The starting design is a 64-residue minibinder directed at a nucleoside triphosphate pyrophosphatase from the bacterial candidate phyla. It sits with two helices against a target loop and the helix beside it. All structures and all shifts in binding described here are computed, and none has been checked by measurement.

Target sequence: MPKIILASQSKQRLNLVKTLNLPIEILPADIDEQAVLFFDQYDKAEKIALAKAQKVAETENDAIIIAADTFCYLQGKILEKPKTLDEAREMLHFQSGQKIEVLTGYAFLNTKTNLSKSGCEKILVEMRRLSEAEIERYVNTEPVLTWSAAFSPAYDSGMALIKNIKGNLTAFTHGLPIDLLVNFLEPVR

Starting binder sequence: MKYEEVKPLTPKEIEELLKKAKELIKKAKGKSDEKLVRKNLISVLEEFKDQNEEIKELYKELKK

Predicted structure:
Amino acid sequence: MPKIILASQSKQRLNLVKTLNLPIEILPADIDEQAVLFFDQYDKAEKIALAKAQKVAETENDAIIIAADTFCYLQGKILEKPKTLDEAREMLHFQSGQKIEVLTGYAFLNTKTNLSKSGCEKILVEMRRLSEAEIERYVNTEPVLTWSAAFSPAYDSGMALIKNIKGNLTAFTHGLPIDLLVNFLEPVR
Amino acid sequence: MKYEEVKPLTPKEIEELLKKAKELIKKAKGKSDEKLVRKNLISVLEEFKDQNEEIKELYKELKK
Repeated sequence: MPKIILASQSKQRLNLVKTLNLPIEILPADIDEQAVLFFDQYDKAEKIALAKAQKVAETENDAIIIAADTFCYLQGKILEKPKTLDEAREMLHFQSGQKIEVLTGYAFLNTKTNLSKSGCEKILVEMRRLSEAEIERYVNTEPVLTWSAAFSPAYDSGMALIKNIKGNLTAFTHGLPIDLLVNFLEPVR
Repeated sequence: MKYEEVKPLTPKEIEELLKKAKELIKKAKGKSDEKLVRKNLISVLEEFKDQNEEIKELYKELKK
């Protein structure tokens, strides 16, 4: 079994990968995301994930490297972390009643064989129509400044903002498509 | 999502892609991340190299 490296600081990704019951090393990739070329938002997610995996691969000659990048996209905008509670309120109003895209780029590299798999999982998230009172309660009770798009669905109160989803489950909940990763690992287990 | 289907770029999109690619090469020249940036540029331009001669030329130069 080759060394398995998670090129991410995401606790949700680590918790998910740990369920495979394999030894996992964590080596966050230090890349300049602004230096990554892409042609649209789906390509952006994939290319950033790939750049992270390739960065770690520069120092690993017999490893499987797992990288990902996740962001929310609505009406031409990538929804970043809000800087103020007012910005968080505005973001939640913007998403209210909308179908937003959660885009999870992934990249898996086997540095010994040079086999790779990368892509972007698109999760369509239909948000409930959120009342002013509900937005106010959410903003005042949750750490909304710590999350892109001012909410998180990771098995917390953020799930209650969502009406429906369509797409890969763990790419949405944990930011990593575990089914695709398992398929990539199968030949070497 | 796979990129097996090649979508055509408009002339404006081609211009913007090439401009951005050239800016990134210039900024990365001589820096520790130059190799990584080059790999990224190659992977993006490869998708469109058969649609535009200037893209194809830049792609070939980067692969040297």

The interface centres on target L37, which is surrounded by L17, K20 and L24 from the binder's first helix and N40, L41 and V44 from its second. Binder N40 also forms a hydrogen bond to the backbone of target L37. Early in the second helix, binder L36 and K39 lie against the target helix around Q54, and further along, binder F48 meets target F39.

## Trial 1: L24M

Where L24M is made, predicted affinity falls steeply relative to the starting design, which serves as the reference until a variant betters it. In the first helix, binder L24 rests against target A35 and L37, whereas the variant cannot be placed reliably on the target. Methionine is also hydrophobic but is longer and more flexible, so the site may depend on leucine's branched shape.

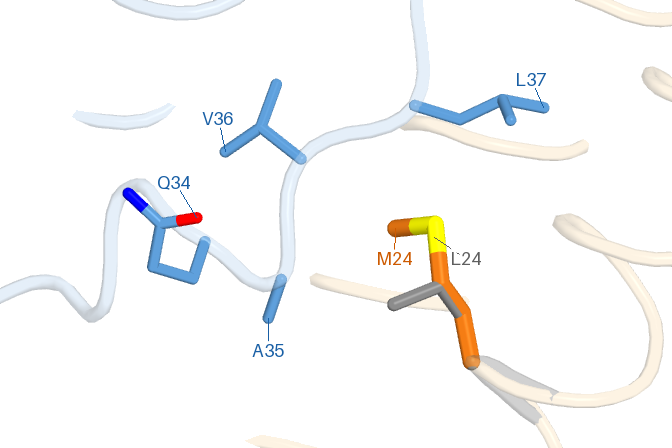
L24M is overlaid on the reference pose beside target Q34, A35, V36 and L37, with the old side chain in gray, the new one in orange and target residues in blue. In every panel, a dashed line is a polar contact in that particular model; some don't hold up in repeat predictions, and the text doesn't count them.

## Trial 2: K2E

The K2E variant is predicted to be a far worse binder than the reference. Binder K2, in the N-terminal loop, lies near the like-charged target K117. Glutamate could in principle turn that repulsion into attraction, yet no dependable binding arrangement emerges. The contacts do not explain the loss, and K2 stays.

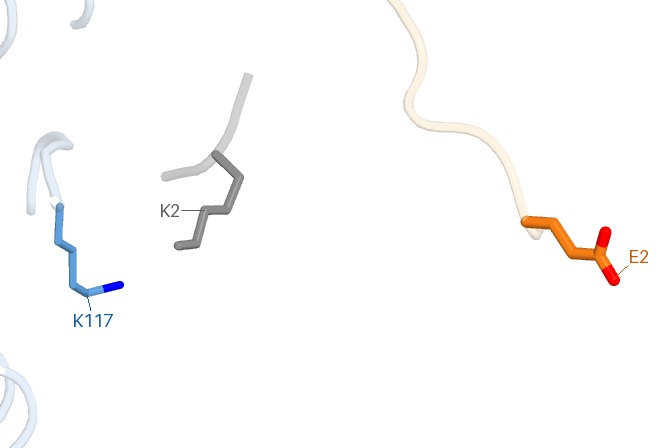
K2E is shown near target K117, with the variant overlaid on the reference pose.

## Trial 3: F48Y

By the computed ranking, F48Y is a large loss for binding. Binder F48, in the second helix, makes a nonpolar contact with target F39, and with tyrosine the binder's position becomes uncertain. The only addition is a hydroxyl group, which suggests that the site has little tolerance for extra size or polarity. The change is dropped.

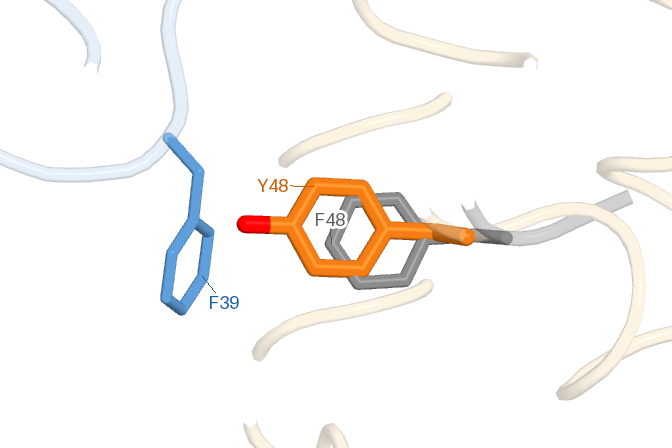
F48Y is shown beside target F39.

## Trial 4: K39L

Built from the reference, the K39L variant is predicted to be the stronger binder. Binder K39, in the second helix, lies against target Q54, while the leucine only grazes it, so added contact does not account for the gain. Leucine's good helix propensity or the removal of a positive charge may contribute. This variant becomes the reference.

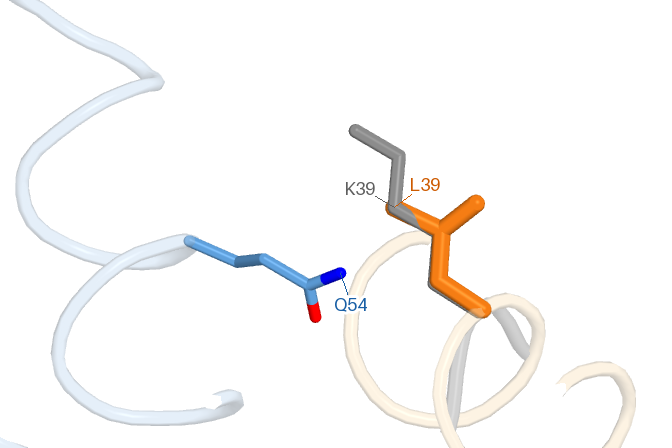
K39L is shown beside target Q54.

## Trial 5: L36V, V37A and F48Q

Swapping in L36V, V37A and F48Q is expected to leave a much weaker binder. In the reference's second helix, L36 contacts target Q54 and K55, V37 brushes target A35, and F48 meets target F39. The variant has no reliable placement. Each change removes nonpolar surface, a plausible cause of the loss, though their effects cannot be separated. None is kept.

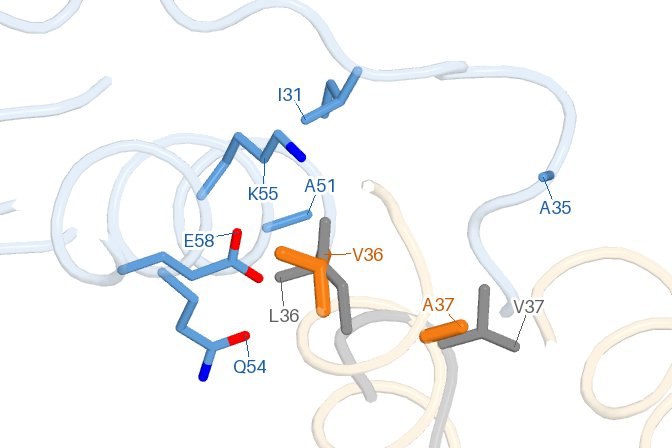
L36V and V37A are shown with target I31, A35, A51, Q54, K55 and E58.

## Trial 6: L36H, L39I and N40I

With L36H, L39I and N40I, computed affinity drops sharply, and the reference stands. Binder L36 and, more lightly, L39 touch the target helix at Q54, while binder N40 sits against target V36 and L37. Isoleucine cannot reproduce the asparagine side chain's hydrogen bonding, histidine is more polar than leucine, and two new β-branched residues may strain the second helix. Any of these could explain why the complex is no longer well defined.

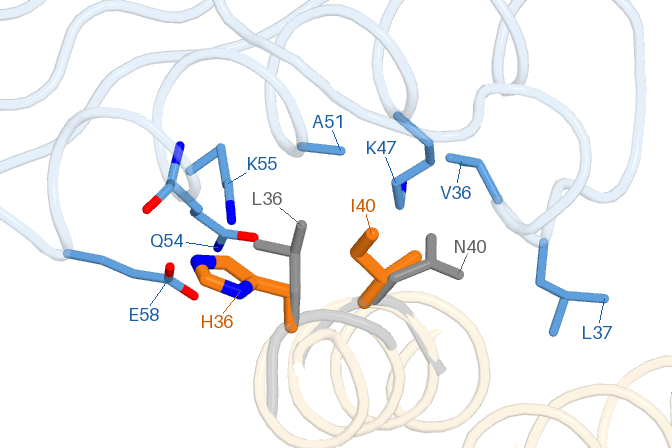
N40I and L36H are overlaid on the reference pose among target residues including V36, L37, Q54 and K55.

## Trial 7: L39M, L41I and V44L

The variant carrying L39M, L41I and V44L is modelled as a far poorer binder than the reference. Before these second-helix changes, binder L39 skims target Q54, binder L41 contacts target L37, and binder V44 contacts target L37 and K47. Afterwards, no trustworthy pose is found. Reshaping several side chains at once may spoil the fit, but no single change can be blamed, and the set is discarded.

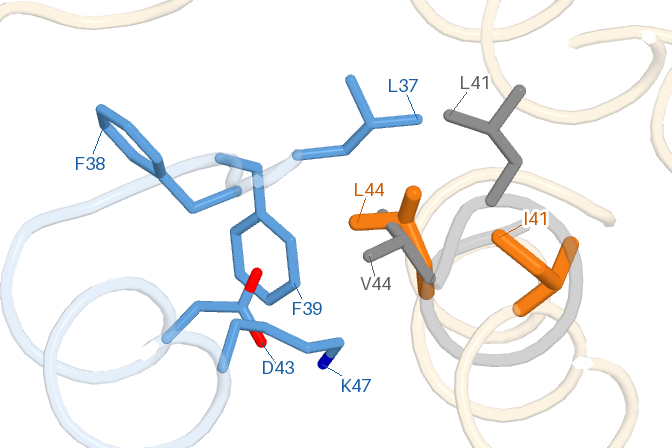
V44L and L41I are shown with target L37, F38, F39, D43 and K47.

## Trial 8: L39Y

In the predictions, L39Y amounts to a major loss for binding. Binder L39 makes only marginal contact with target Q54, yet tyrosine leaves the whole binder without a clear placement. A bulky aromatic ring may be hard to accommodate beside the target helix, although the contacts do not establish this. The reference keeps L39.

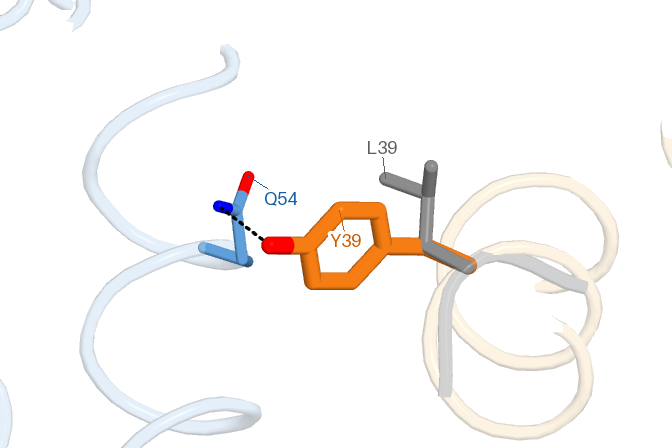
L39Y is shown beside target Q54.

## Trial 9: V37I

Derived from the reference, the V37I variant is by far the weaker binder in the computed comparison. Binder V37 scarcely reaches target A35, and isoleucine, one carbon larger, makes fuller contact with it. Closer contact is therefore no guarantee of improvement. The added bulk may disturb how the second helix sits on the target loop, and V37 is retained.

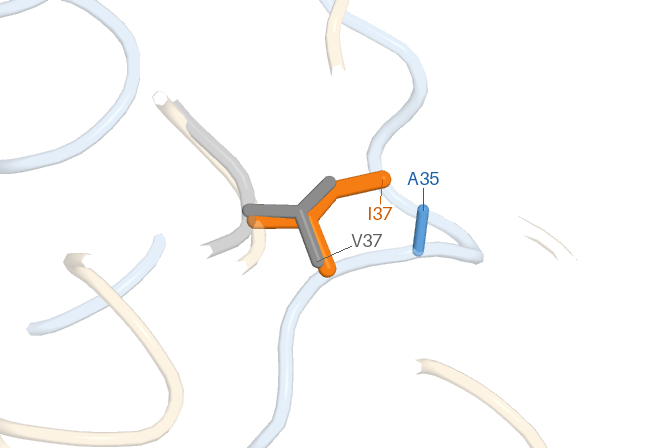
V37I is shown beside target A35.

## Trial 10: A21Y, S43D and F48W

Introducing A21Y, S43D and F48W is predicted to weaken the binder greatly. Binder A21 in the first helix lightly touches target L37, binder S43 in the second just reaches target K47, and binder F48 rests on target F39. Aspartate could in principle pair with the lysine, but the variant finds no convincing pose. Crowding by the two larger aromatic side chains is one possible cause. The reference is unchanged.

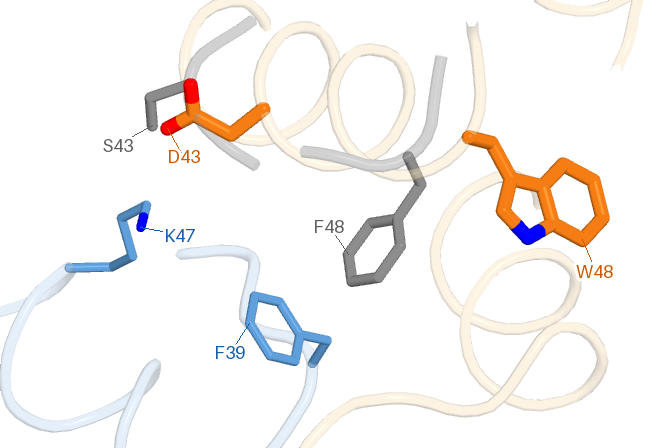
S43D and F48W are overlaid on the reference pose beside target F39 and K47.

## Trial 11: L41I

Where L41I is made alone, predicted affinity climbs. Both side chains contact target L37 from the second helix, and they have the same size, so moving the branch point probably improves the fit. The loss in trial 7 therefore seems to involve L39M, V44L or the combination of changes. The new reference carries K39L and L41I.

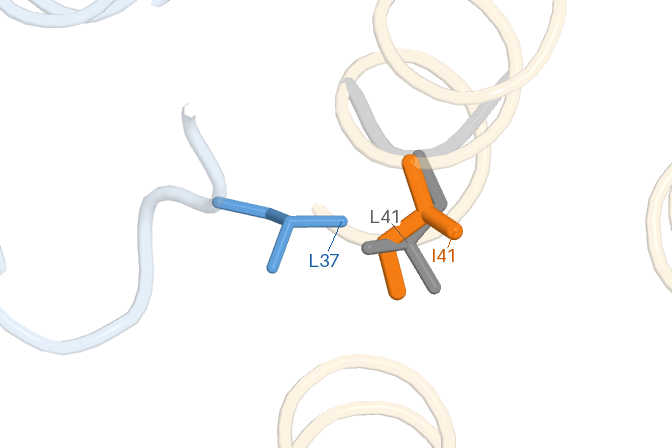
L41I is shown beside target L37.

## Trial 12: L17F

Against this target, the L17F variant is computed to be a much worse binder than the reference. The phenylalanine, in the first helix, keeps leucine's contact with target L37 and also reaches target F39. However, binder V6 loses its own contact with target F39, and binder E47 now lies near the like-charged target D43. The larger ring appears to gain a contact at the cost of rearranging its neighbours, and L17 stays.

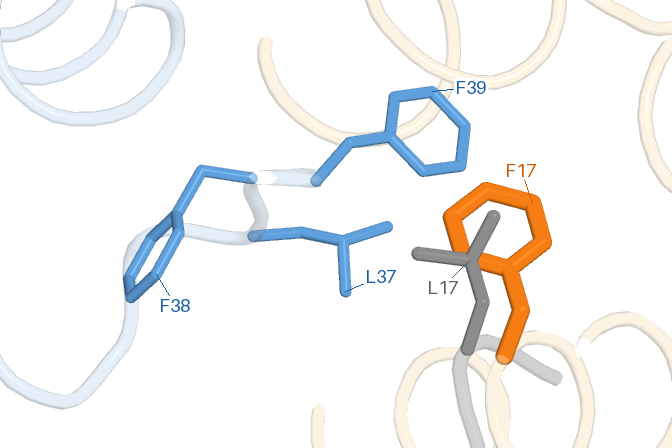
L17F is shown with target L37, F38 and F39.

## Trial 13: Y3K, E5L and E47Q

Taken together, Y3K, E5L and E47Q are about neutral for predicted binding. Binder loop positions 3 and 5 have no persistent target contact before or after. In the second helix, Q47 lies against target F39 as E47 does, which suggests that this contact does not need a negative charge. The contact between binder V6 and target F39 disappears without evident net cost. The changes are not carried forward.

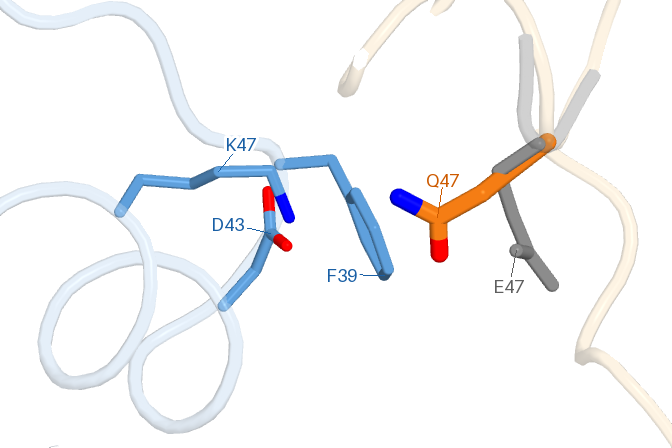
E47Q is shown with target F39, D43 and K47.

## Trial 14: E4K, A21I and L39K

Built from the reference with E4K, A21I and L39K, this variant is predicted to be much the weaker binder. Binder E4, in the loop, forms a salt bridge with target K122, which lysine would replace with a pair of like charges. Isoleucine adds bulk where binder A21 just touches target L37, and L39K restores the starting residue near target Q54. Repulsion or crowding could be responsible, but the pose is too uncertain to tell. The reference stands.

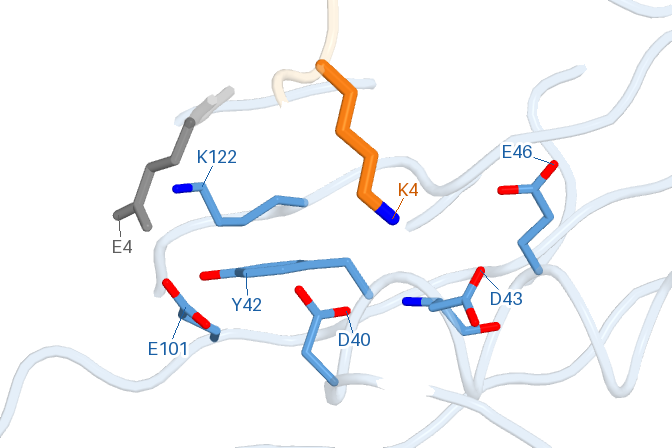
E4K is overlaid on the reference pose with target D40, Y42, D43, E46, E101 and K122.

## Trial 15: V6W

Swapping in V6W is expected to leave an about equally good binder. Binder V6 touches target F39 from the N-terminal loop, while tryptophan makes no lasting contact with the target. As in trial 13, this loop contact appears to be dispensable. The change is not adopted.

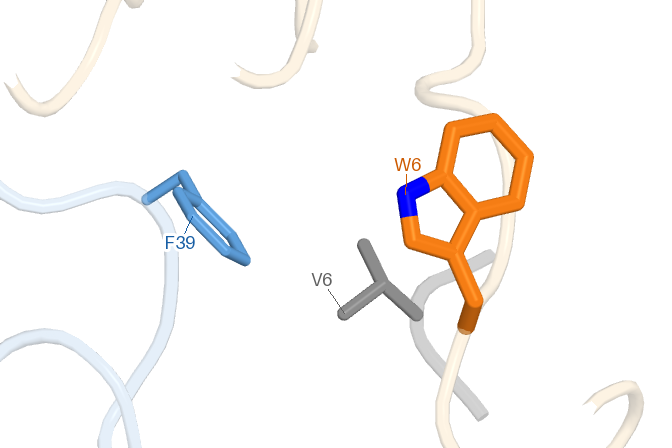
V6W is shown with target F39.

## Trial 16: V6K, L39K and E47Y

With V6K, L39K and E47Y, modelled affinity rises, and the variant becomes the reference. Binder K6 preserves the loop's contact with target F39, and the restored binder K39 meets target Q54 more fully than leucine does. Binder Y47 rests on target F39, as the glutamate does, and adds a hydrogen bond to target K47.

That bond and the removal of a negative charge near target D43 are plausible contributors, but none of the three changes is tested alone. Since L39K reverses an earlier predicted gain, either the other changes outweigh it or its effect depends on context.

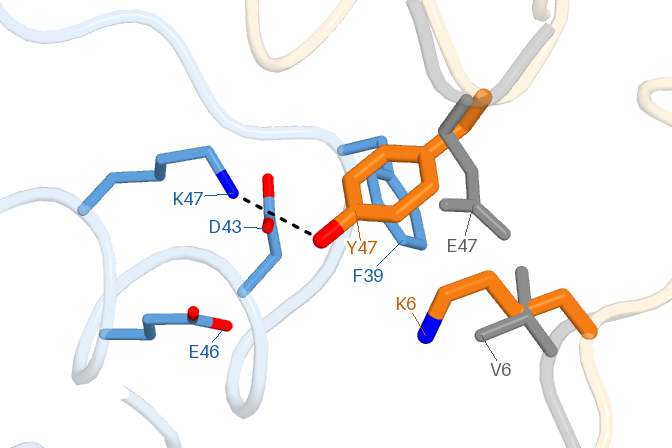
E47Y and V6K are shown with target F39, D43, E46 and K47.

## Trial 17: Y3R

The Y3R variant is predicted to be about as good a binder as the reference. Binder Y3, in the loop, has only a glancing contact with target Y42, and arginine has no consistent partner. Together with trial 13, this suggests that position 3 contributes little. The reference is retained.

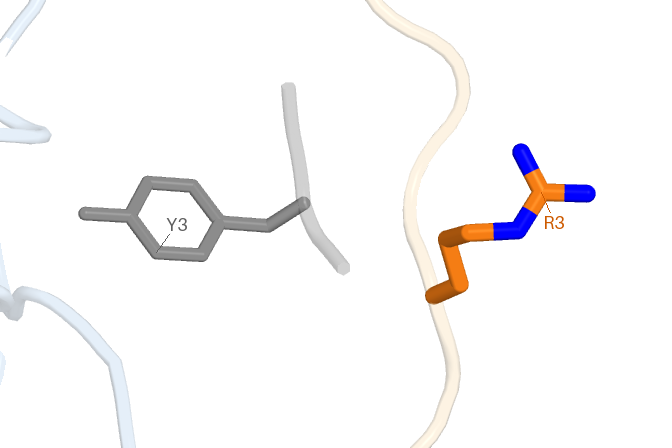
Y3R is shown with the earlier binder overlaid on the new pose and no target residue near enough to be drawn.

## The best design

The design from trial 16 is the best overall, and its predicted binding is far better than that of the starting design. It differs from the start by V6K, L41I and E47Y, with position 39 back at lysine, and its interface is modelled with confidence.

Final binder sequence: MKYEEKKPLTPKEIEELLKKAKELIKKAKGKSDEKLVRKNIISVLEYFKDQNEEIKELYKELKK

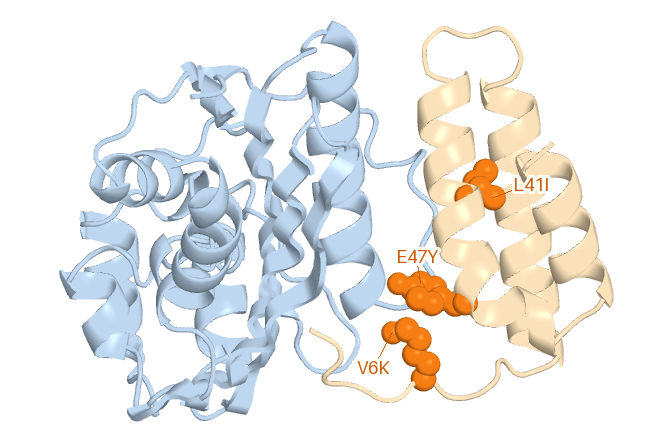
The final complex is shown with the target in pale blue, the binder in pale orange and the side chains changed by V6K, L41I and E47Y as orange spheres.

## What the target wants from a binder

The predictions favour a closely fitted, largely aliphatic pocket around target L37, formed by binder L17, K20, L24, I41 and V44, with binder N40 hydrogen bonding to the target backbone. Shape seems to matter as much as hydrophobicity: isoleucine is preferred to leucine at binder position 41, while L17F, L24M and the nearby V37I are each strongly disfavoured.

Against target F39, the favoured arrangement is phenylalanine at binder position 48 and, in a design that also carries K6, tyrosine at 47, which can hydrogen bond to target K47. Against the target helix at Q54 and K55, the best designs keep binder L36 and have leucine or lysine at position 39. Tyrosine is best avoided at binder positions 39 and 48.

In the binder's N-terminal loop, positions 3, 5 and 6 appear tolerant of change. The predictions argue against reversing the charge of K2 and, less certainly, that of E4.